Researcher: The target is a Roadblock/LAMTOR2 domain-containing protein from a Nitrosopumilales archaeon: MSLVTAEEKQSLEHACKEMLHAQGIRFVGVINQMGRLVTGGFRYGVKPLTNDEQRRVLFMQLVLEVSMRRELDDVLGPVKYIAAKRGEVVKITIPLNKKILVISAEPNTDAEEIANKALEIFK

The starting nanobody, numbered sequentially along its chain, is: QVQLAETGGGLVQPGGARTLSCAASESSFSIVLMGWYRQAPGKPRELVAEISLNGYYDYGDSLKGRFTISRDNAANTVNLQMNNLAPEDTALYYCNAFELTPAGLNLYWGQGTQVTVSS

Structure prediction before any mutation:
């Protein structure tokens, strides 16, 4: 069973709203182990680069990627963040225990700066 | 290509129960997630329930407590037990599945099975 408490959801919602104020952010959301959005979304006025089905597939891919990387946690320590710099977007993925923080930003944004800010907000 | 075969639809009386089943065809790769969606006339398709190969599961918001999803990983078969059915549960029920291959994650949909709750 993959449930989140109302209090946990509210805390994550507030953190997502705070993160969305950072310059260049397009999307901030928290997904569960099924790749389903728990809270968050696009910044107001942002036109998504992907359709809903593409995002469904993408979110599930991110869940599987995080899961596979955890195999070496005993040796390398836990994953702090994963960054993907693409032509049209910068993407940051941060494991949050049983959930995953997903951020997309404009392509000219500094990925490490975004990741560090997110780690501070979602600690 | 994975093919999905839904069974178990039909006519049911209010308050009744029904089990839907969906079997994925043989695949050399993992079927990492299977789920059920439904679509009533004039409404968008909505999640009913889904369950992962690792045993994580989730349900649509409007379906609390009446439906149970389960999965046989060896057979790549997902079941949806629906209890205390009401006319608002009348819909075309679709199975879907995610297949993880070396080339990527593939999403497949079944053709759907009709469940009709008579009033």
């Amino acid at each position: 069973m993959s449930l989140v408490t109302a209090e946990e959801k509210q805390s994550l919602e507030h953190a997502c709203k705070e993160m969305l104020h950072a310059q260049g952010i397009r999307f901030v959301g928290v997904i569960n182990q099924m790749g389903r959005l728990v809270t968050g979304g696009f910044r107001y006025g942002v036109k998504p680069l992907t359709n809903d089905e593409q995002r469904r597939v993408l979110f599930m891919q991110l869940v599987l990627e995080v899961s596979m990387r955890r195999e070496l946690d005993d040796v390398l320590g836990p994953v702090k963040y994963i960054a993907a710099k693409r032509g049209e977007v910068v993407k940051i993925t941060i494991p949050l225990n049983k959930k995953i923080l997903v951020i997309s930003a404009e392509p000219n944004t500094d990925a490490e700066e975004i990741a560090n800010k997110a780690l501070e907000i979602f600690k | 290509q994975v093919q999905l075969a839904e069974t178990g639809g039909g006519l049911v009386q209010p308050g009744g129960a029904r089990t839907l089943s969906c079997a994925a065809s043989e695949s050399s790769f993992s079927i990492v997630l299977m789920g059920w969606y439904r679509q009533a006339p004039g409404k968008p398709r909505e999640l009913v329930a889904e369950i992962s190969l690792n045993g994580y599961y989730d349900y649509g918001d409007s379906l609390k407590g009446r439906f149970t999803i389960s999965r046989d990983n060896a057979a790549n078969t997902v079941n949806l037990q629906m209890n205390n059915l009401a006319p608002e549960d009348t819909a075309l029920y679709y199975c879907n599945a995610f297949e993880l291959t070396p080339a990527g994650l593939n999403l497949y949909w079944g053709q759907g099975t009709q469940v009709t709750v008579s009033s």

Modeller: All structures and binding outcomes here are computed predictions, not experimental measurements.

Researcher: Tell me whether changing the binder's leucine 33 to glutamate and leucine 105 to phenylalanine improves predicted affinity.

Modeller: No, predicted affinity drops sharply. Leu33 in CDR1 rests against the target's Met34, and Leu105 in CDR3 against its helical Met60, Gln61 and Leu64. The mutant cannot be placed reliably, so its contacts are unknown. A charge beside methionine or an oversized ring could be responsible. The starting sequence remains the working design.

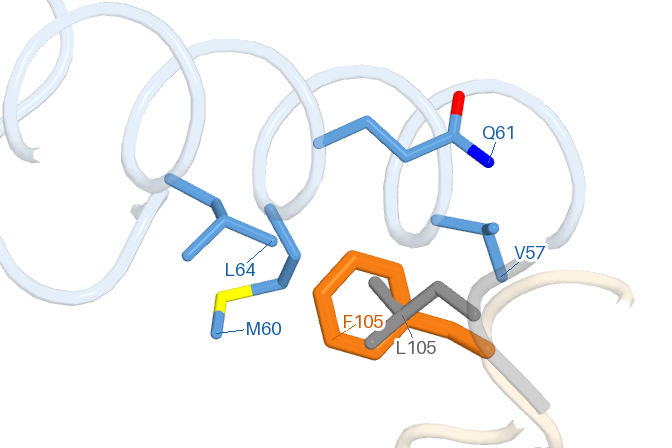
Leucine 105 to phenylalanine near the target's Val57, Met60, Gln61 and Leu64, with the old side chain gray, the new one orange and target residues blue. These views use one predicted model apiece and draw its polar contacts as dashes; some don't hold up in repeat predictions, and the text doesn't count them.

Researcher: Is predicted binding better after isoleucine 51 to methionine, or not?

Modeller: Not better; essentially unchanged. Either side chain at this CDR2 position only grazes the target's Met34. The binder's Phe98 picks up contact with the target's Met60, without evident benefit. The substitution is left out.

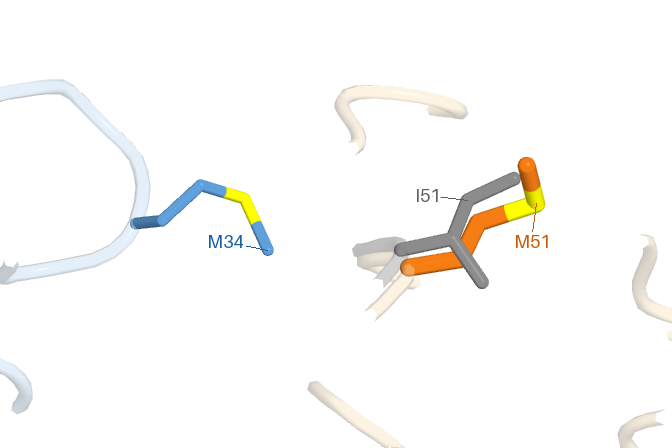
Isoleucine 51 to methionine beside the target's Met34.

Researcher: Claim: the tyrosine 57 to phenylalanine mutant is predicted to bind better than the working design. Agree or disagree?

Modeller: Disagree; it's predicted to be about equal. Tyr57 in CDR2 brushes the target's Met1 and Met34, while phenylalanine, lacking the hydroxyl, settles against Met1. The binder's Val32 and Leu33 also gain contact with the target's Leu64 and Met60, respectively. Extra contacts evidently need not help, and tyrosine stays.

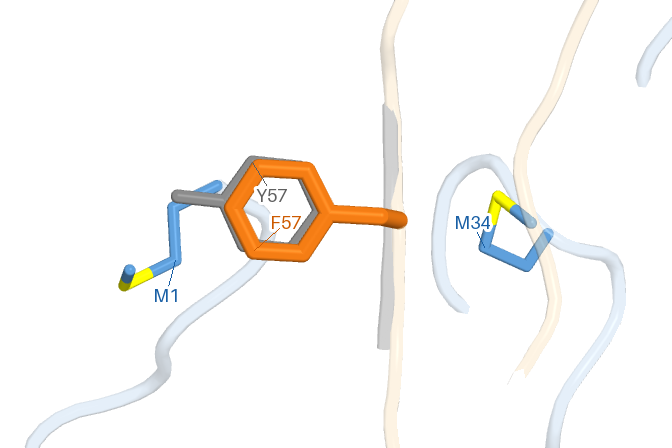
Tyrosine 57 to phenylalanine with the target's Met1 and Met34.

Researcher: Does tyrosine 56 to leucine improve the computed affinity?

Modeller: Yes, computed affinity improves. Tyr56 in CDR2 lies against the target's loop residues Gln33 and Met34, whereas leucine keeps clear contact only with Gln33. The contacts alone don't explain the gain, though a smaller aliphatic side chain may fit this loop more comfortably. This mutant becomes the working design.

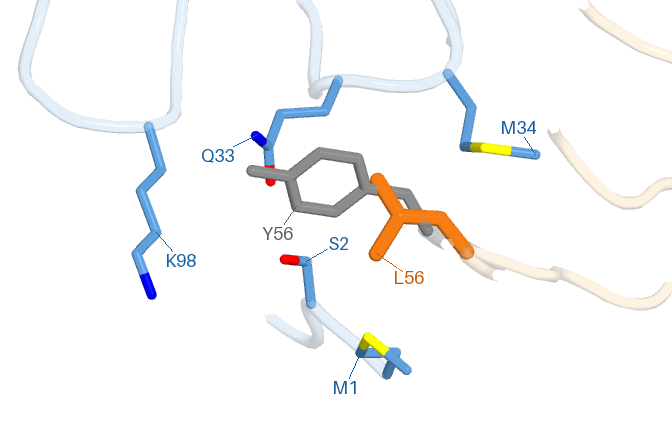
Tyrosine 56 to leucine among target residues including Gln33 and Met34.

Researcher: Is modelled binding better after leucine 100 to valine, or not?

Modeller: Not better; about the same. Leu100 in CDR3 meets the target's Leu64, and the shorter valine still reaches it. That preserved hydrophobic contact probably explains the tolerance. Leucine stays in the working design.

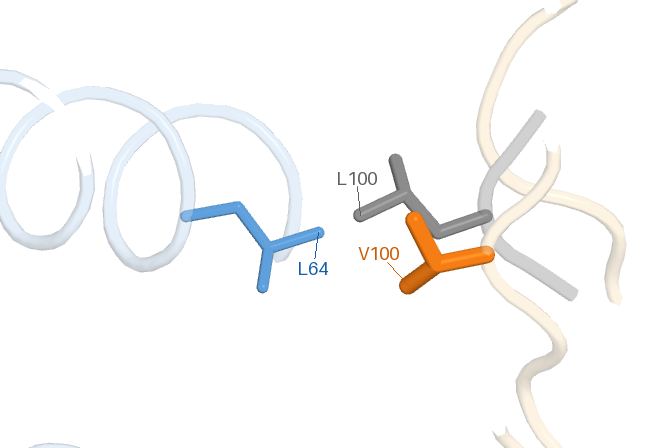
Leucine 100 to valine next to the target's Leu64.

Researcher: Claim: leucine 105 to isoleucine with leucine 107 to lysine makes a better predicted binder. Agree or disagree?

Modeller: Disagree; it's predicted to bind far worse. Ile105 keeps leucine's partners on the target, Met60, Gln61 and Leu64. Leu107, also in CDR3, covers the target's Glu53 and Val57, while lysine forms a salt bridge to Glu53 and loses Val57. An exposed ion pair may be poor compensation for hydrophobic packing, but isoleucine's different branching could also matter. Neither substitution is kept.

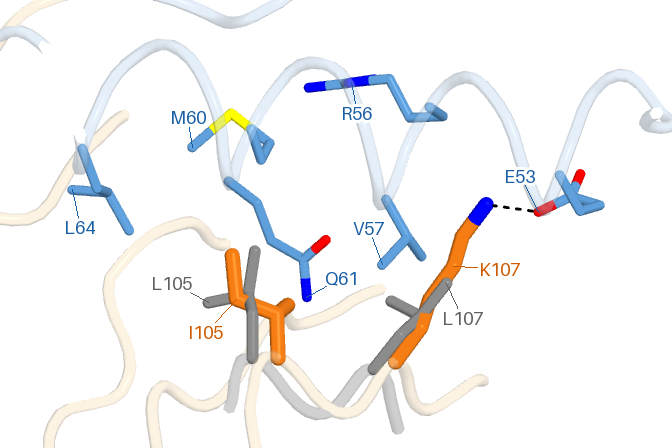
Leucine 105 to isoleucine and leucine 107 to lysine, with target residues including Glu53, Val57, Met60, Gln61 and Leu64.

Researcher: Tell me whether phenylalanine 98 to tryptophan, together with leucine 107 to lysine, raises predicted affinity.

Modeller: No, predicted affinity falls steeply. Tryptophan at this CDR3 position touches the same target residues as phenylalanine: Arg56, Val57 and Met60. Lys107 again trades Val57 for the Glu53 salt bridge. Being common to both mutants makes lysine the likelier culprit, although it is never tested alone. The working design is unchanged.

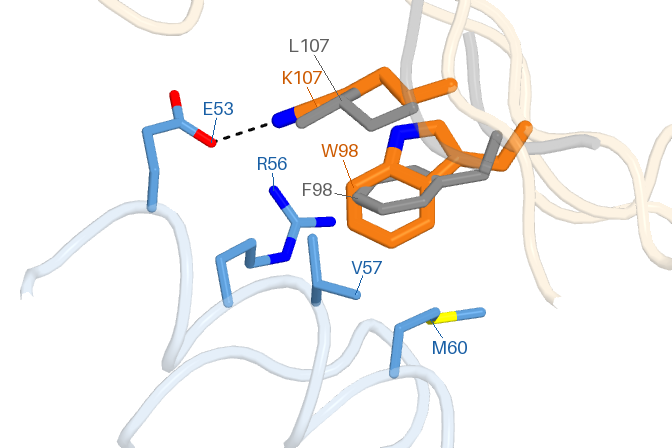
Phenylalanine 98 to tryptophan and leucine 107 to lysine, with the target's Glu53, Arg56, Val57 and Met60.

Researcher: Is binding expected to be better after leucine 56 to glycine, or not?

Modeller: Not better; it's expected to be worse. Glycine gives up leucine's contact with the target's Gln33 and only skims Met34. It may also make CDR2 more flexible. Since leucine outperforms both tyrosine and glycine, a medium-sized side chain seems to suit this spot, and Leu56 stays.

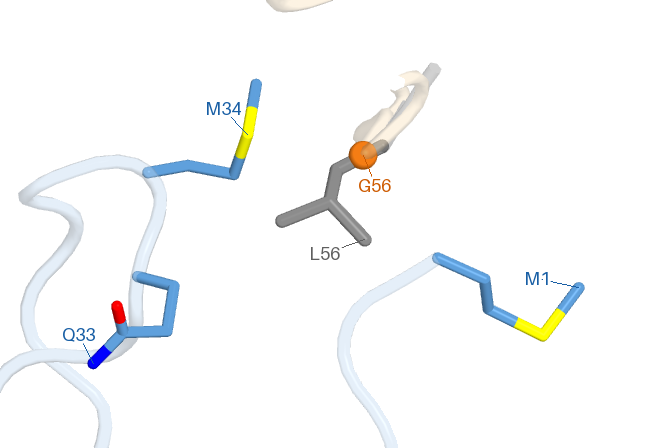
Leucine 56 to glycine near the target's Met1, Gln33 and Met34.

Researcher: Claim: serine 52 to leucine plus leucine 100 to methionine beats the working design in predicted binding. Agree or disagree?

Modeller: Agree, it's predicted to bind better. Ser52 in CDR2 touches the target's Met34, and leucine spans from there to Met60, linking loop and helix. Met100 keeps the target's Leu64 and extends to Met68. The binder's Leu33 loses its contact with Met34. Wider hydrophobic coverage plausibly explains the gain, though neither substitution can be credited separately. Both join Leu56 in the working design.

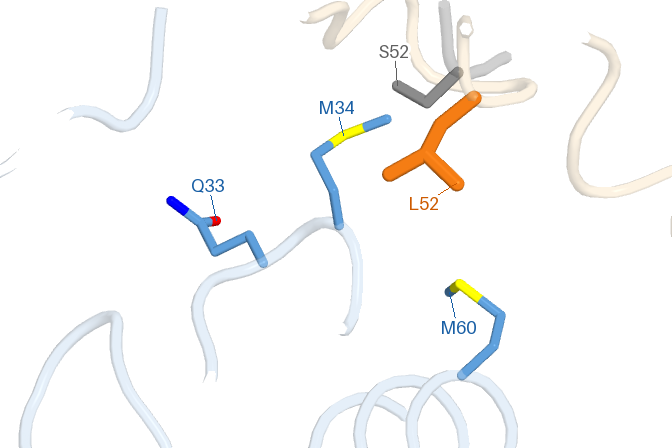
Serine 52 to leucine with the target's Gln33, Met34 and Met60.

Researcher: Does phenylalanine 29 to tyrosine improve the modelled affinity?

Modeller: No, modelled affinity is steady. This CDR1 position makes no lasting contact with the target with either ring, so the added hydroxyl presumably has nothing to offer the interface. Phe29 is retained.

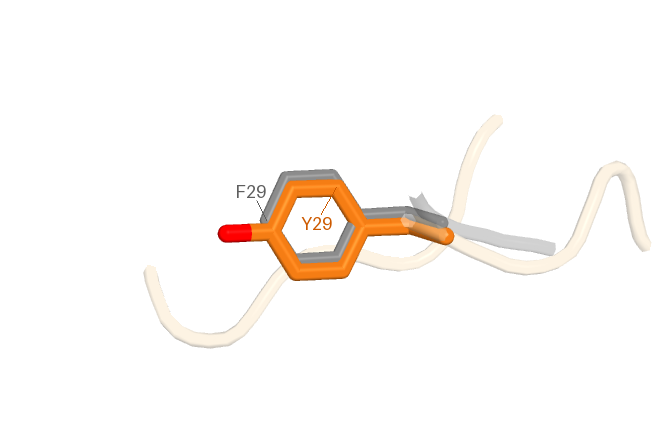
Phenylalanine 29 to tyrosine, with no target residue close enough to draw.

Researcher: Is predicted binding better after aspartate 58 to glutamate and phenylalanine 98 to isoleucine, or not?

Modeller: Not better; the prediction is worse. Asp58 in CDR2 lies loosely by the target's Met1, Ser2, Asn32 and Met34, and the longer glutamate makes a hydrogen bond to Asn32. Ile98, however, keeps only the target's Met60, losing Arg56 and Val57. I suspect the missing ring, but the effects can't be separated. Neither substitution carries forward.

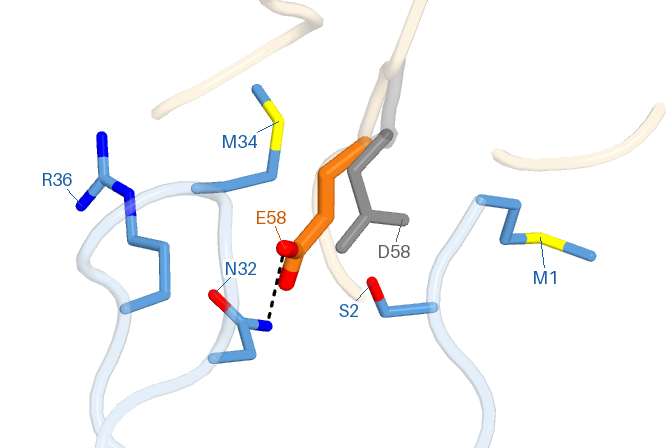
Aspartate 58 to glutamate near the target's Met1, Ser2, Asn32, Met34 and Arg36.

Researcher: Claim: combining leucine 56 to glycine with aspartate 58 to glutamate gives a better computed binder. Agree or disagree?

Modeller: Disagree; computed binding is worse. Glu58 hydrogen-bonds to the target's Asn32 and leans against Arg36. Leu56, which in this working design touches both Gln33 and Met34, gives way to a glycine that scarcely reaches Met34. Glycine alone was already unfavorable, so it may account for the decline, and glutamate's new contacts don't make up the difference. Both are dropped.

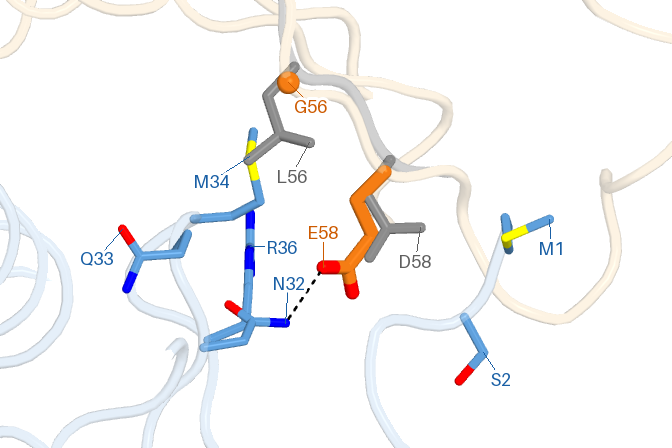
Leucine 56 to glycine and aspartate 58 to glutamate, with target residues including Asn32, Gln33, Met34 and Arg36.

Researcher: Tell me whether leucine 53 to isoleucine improves predicted affinity.

Modeller: No, predicted affinity holds level. Although it adjoins Leu52 in CDR2, this position has no consistent partner on the target before or after. Moving a side-chain branch here appears to matter little, and leucine stays.

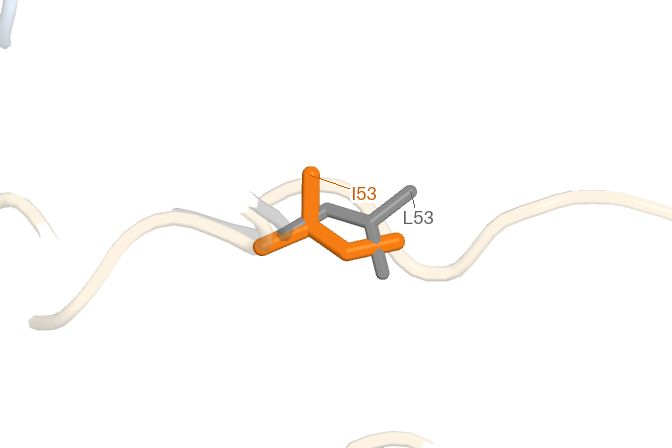
Leucine 53 to isoleucine, with no target residue within drawing range.

Researcher: Is modelled binding better after leucine 52 to phenylalanine, or not?

Modeller: Not better; it's worse in the model. Phenylalanine touches the target's Met34 and Met60 just as leucine does, so lost partners aren't the explanation. The larger, rigid ring may fit less well between those methionines. Leu52 remains.

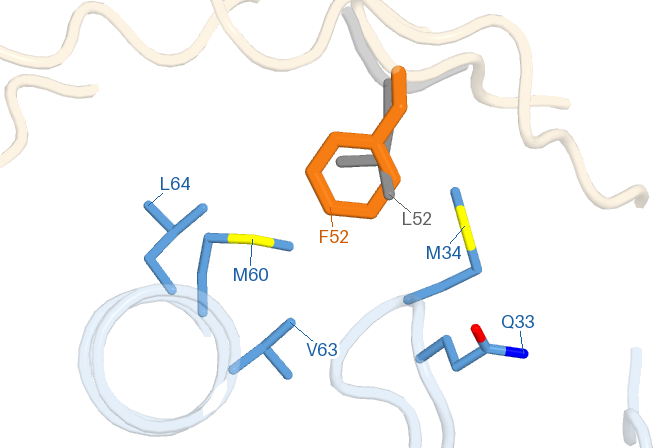
Leucine 52 to phenylalanine among target residues including Met34 and Met60.

Researcher: Claim: the serine 30 to threonine mutant is a better predicted binder than the working design. Agree or disagree?

Modeller: Disagree; the two are about equal in the predictions. Neither serine nor threonine at this CDR1 position engages the target persistently, so the extra methyl group probably buries no target surface. Serine is kept.

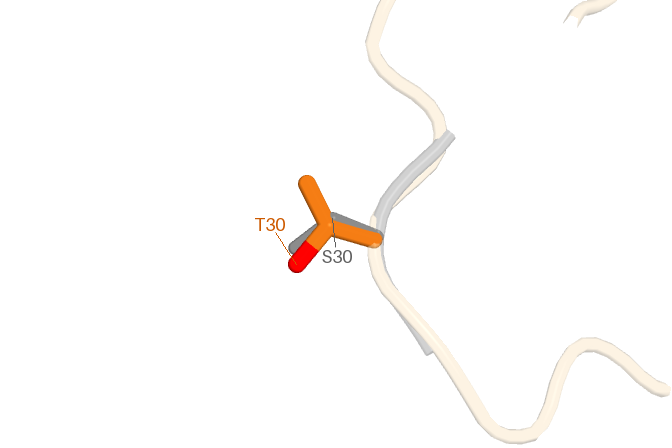
Serine 30 to threonine, with no target residue near enough to show.

Researcher: Does methionine 100 to phenylalanine improve the expected affinity?

Modeller: No, expected affinity is steady. The ring meets the target's Leu64 and Met68 as methionine does, and the binder's Leu56 gains a contact with the target's Leu3. Position 100 seems to accept varied hydrophobic shapes. The working design keeps methionine.

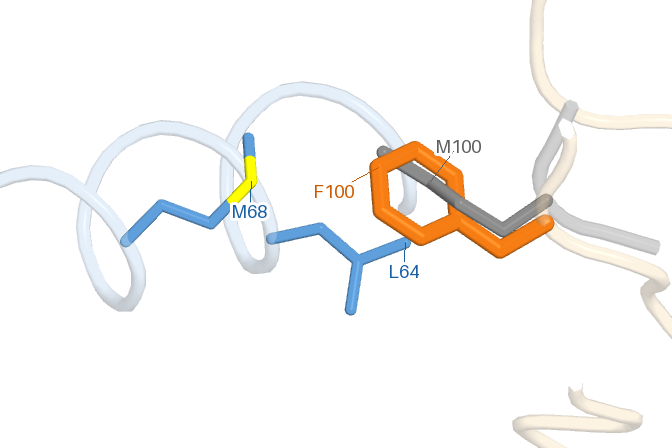
Methionine 100 to phenylalanine with the target's Leu64 and Met68.

Researcher: Is predicted binding better after phenylalanine 98 to glutamine, or not?

Modeller: Not better; it's predicted to be far worse. Phe98 lies across the target's Arg56, Val57 and Met60. Glutamine loses all of these and makes only glancing contact with Arg36. A polar amide probably cannot replace a broad nonpolar face against this helix. Because the substitution comes alone, it is direct evidence that the predictions depend on Phe98, which stays.

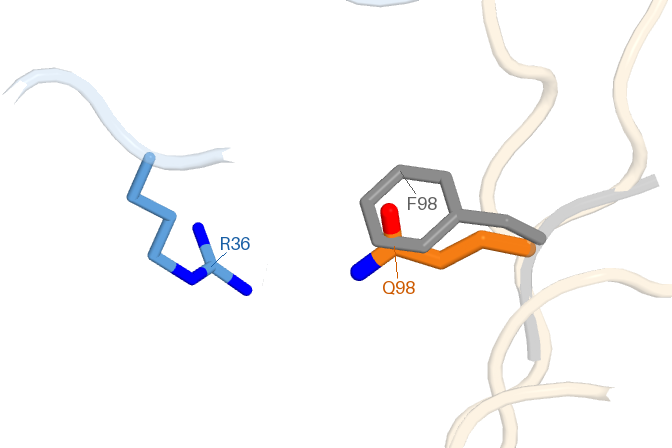
Phenylalanine 98 to glutamine near the target's Arg36, with the old binder laid onto the new pose.

Researcher: Which design is best overall?

Modeller: The one carrying serine 52 to leucine, tyrosine 56 to leucine and leucine 100 to methionine. It is predicted to bind far better than the starting nanobody, with moderate confidence in the modelled interface. Its sequence is: QVQLAETGGGLVQPGGARTLSCAASESSFSIVLMGWYRQAPGKPRELVAEILLNGLYDYGDSLKGRFTISRDNAANTVNLQMNNLAPEDTALYYCNAFEMTPAGLNLYWGQGTQVTVSS

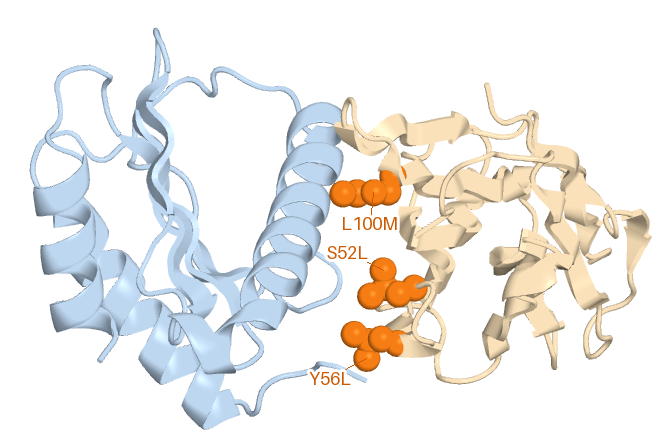
The whole final complex, with the target pale blue, the binder pale orange and side chains that differ from the start as orange spheres.

Researcher: What does this target want from a binder?

Modeller: The predictions favor hydrophobic coverage of its helical surface, mainly by CDR3. The binder's Phe98 lies over Arg56, Val57 and Met60, Leu107 over Glu53 and Val57, and Leu105 over Met60, Gln61 and Leu64. Position 100 tolerates several nonpolar side chains, with methionine or phenylalanine reaching both Leu64 and Met68.

Against the target's loop, they favor medium-sized aliphatic residues in CDR2: Leu52 between Met34 and Met60, and Leu56 beside Gln33 and Met34. The binder's Tyr57 rests on Met1. Its Glu50 forms salt bridges to the target's Arg36 and Arg56, and its framework Tyr37 hydrogen-bonds to Arg36, though neither Glu50 nor Tyr37 is tested by substitution.

The predictions disfavor glutamine at binder position 98, glycine at 56 and phenylalanine at 52. Lysine at 107 is suspect too, on evidence from paired substitutions only. Conservative changes at 29, 30, 51, 53 and 57 offer little, and no mutant that trades hydrophobic packing for a new salt bridge or hydrogen bond is predicted to come out ahead.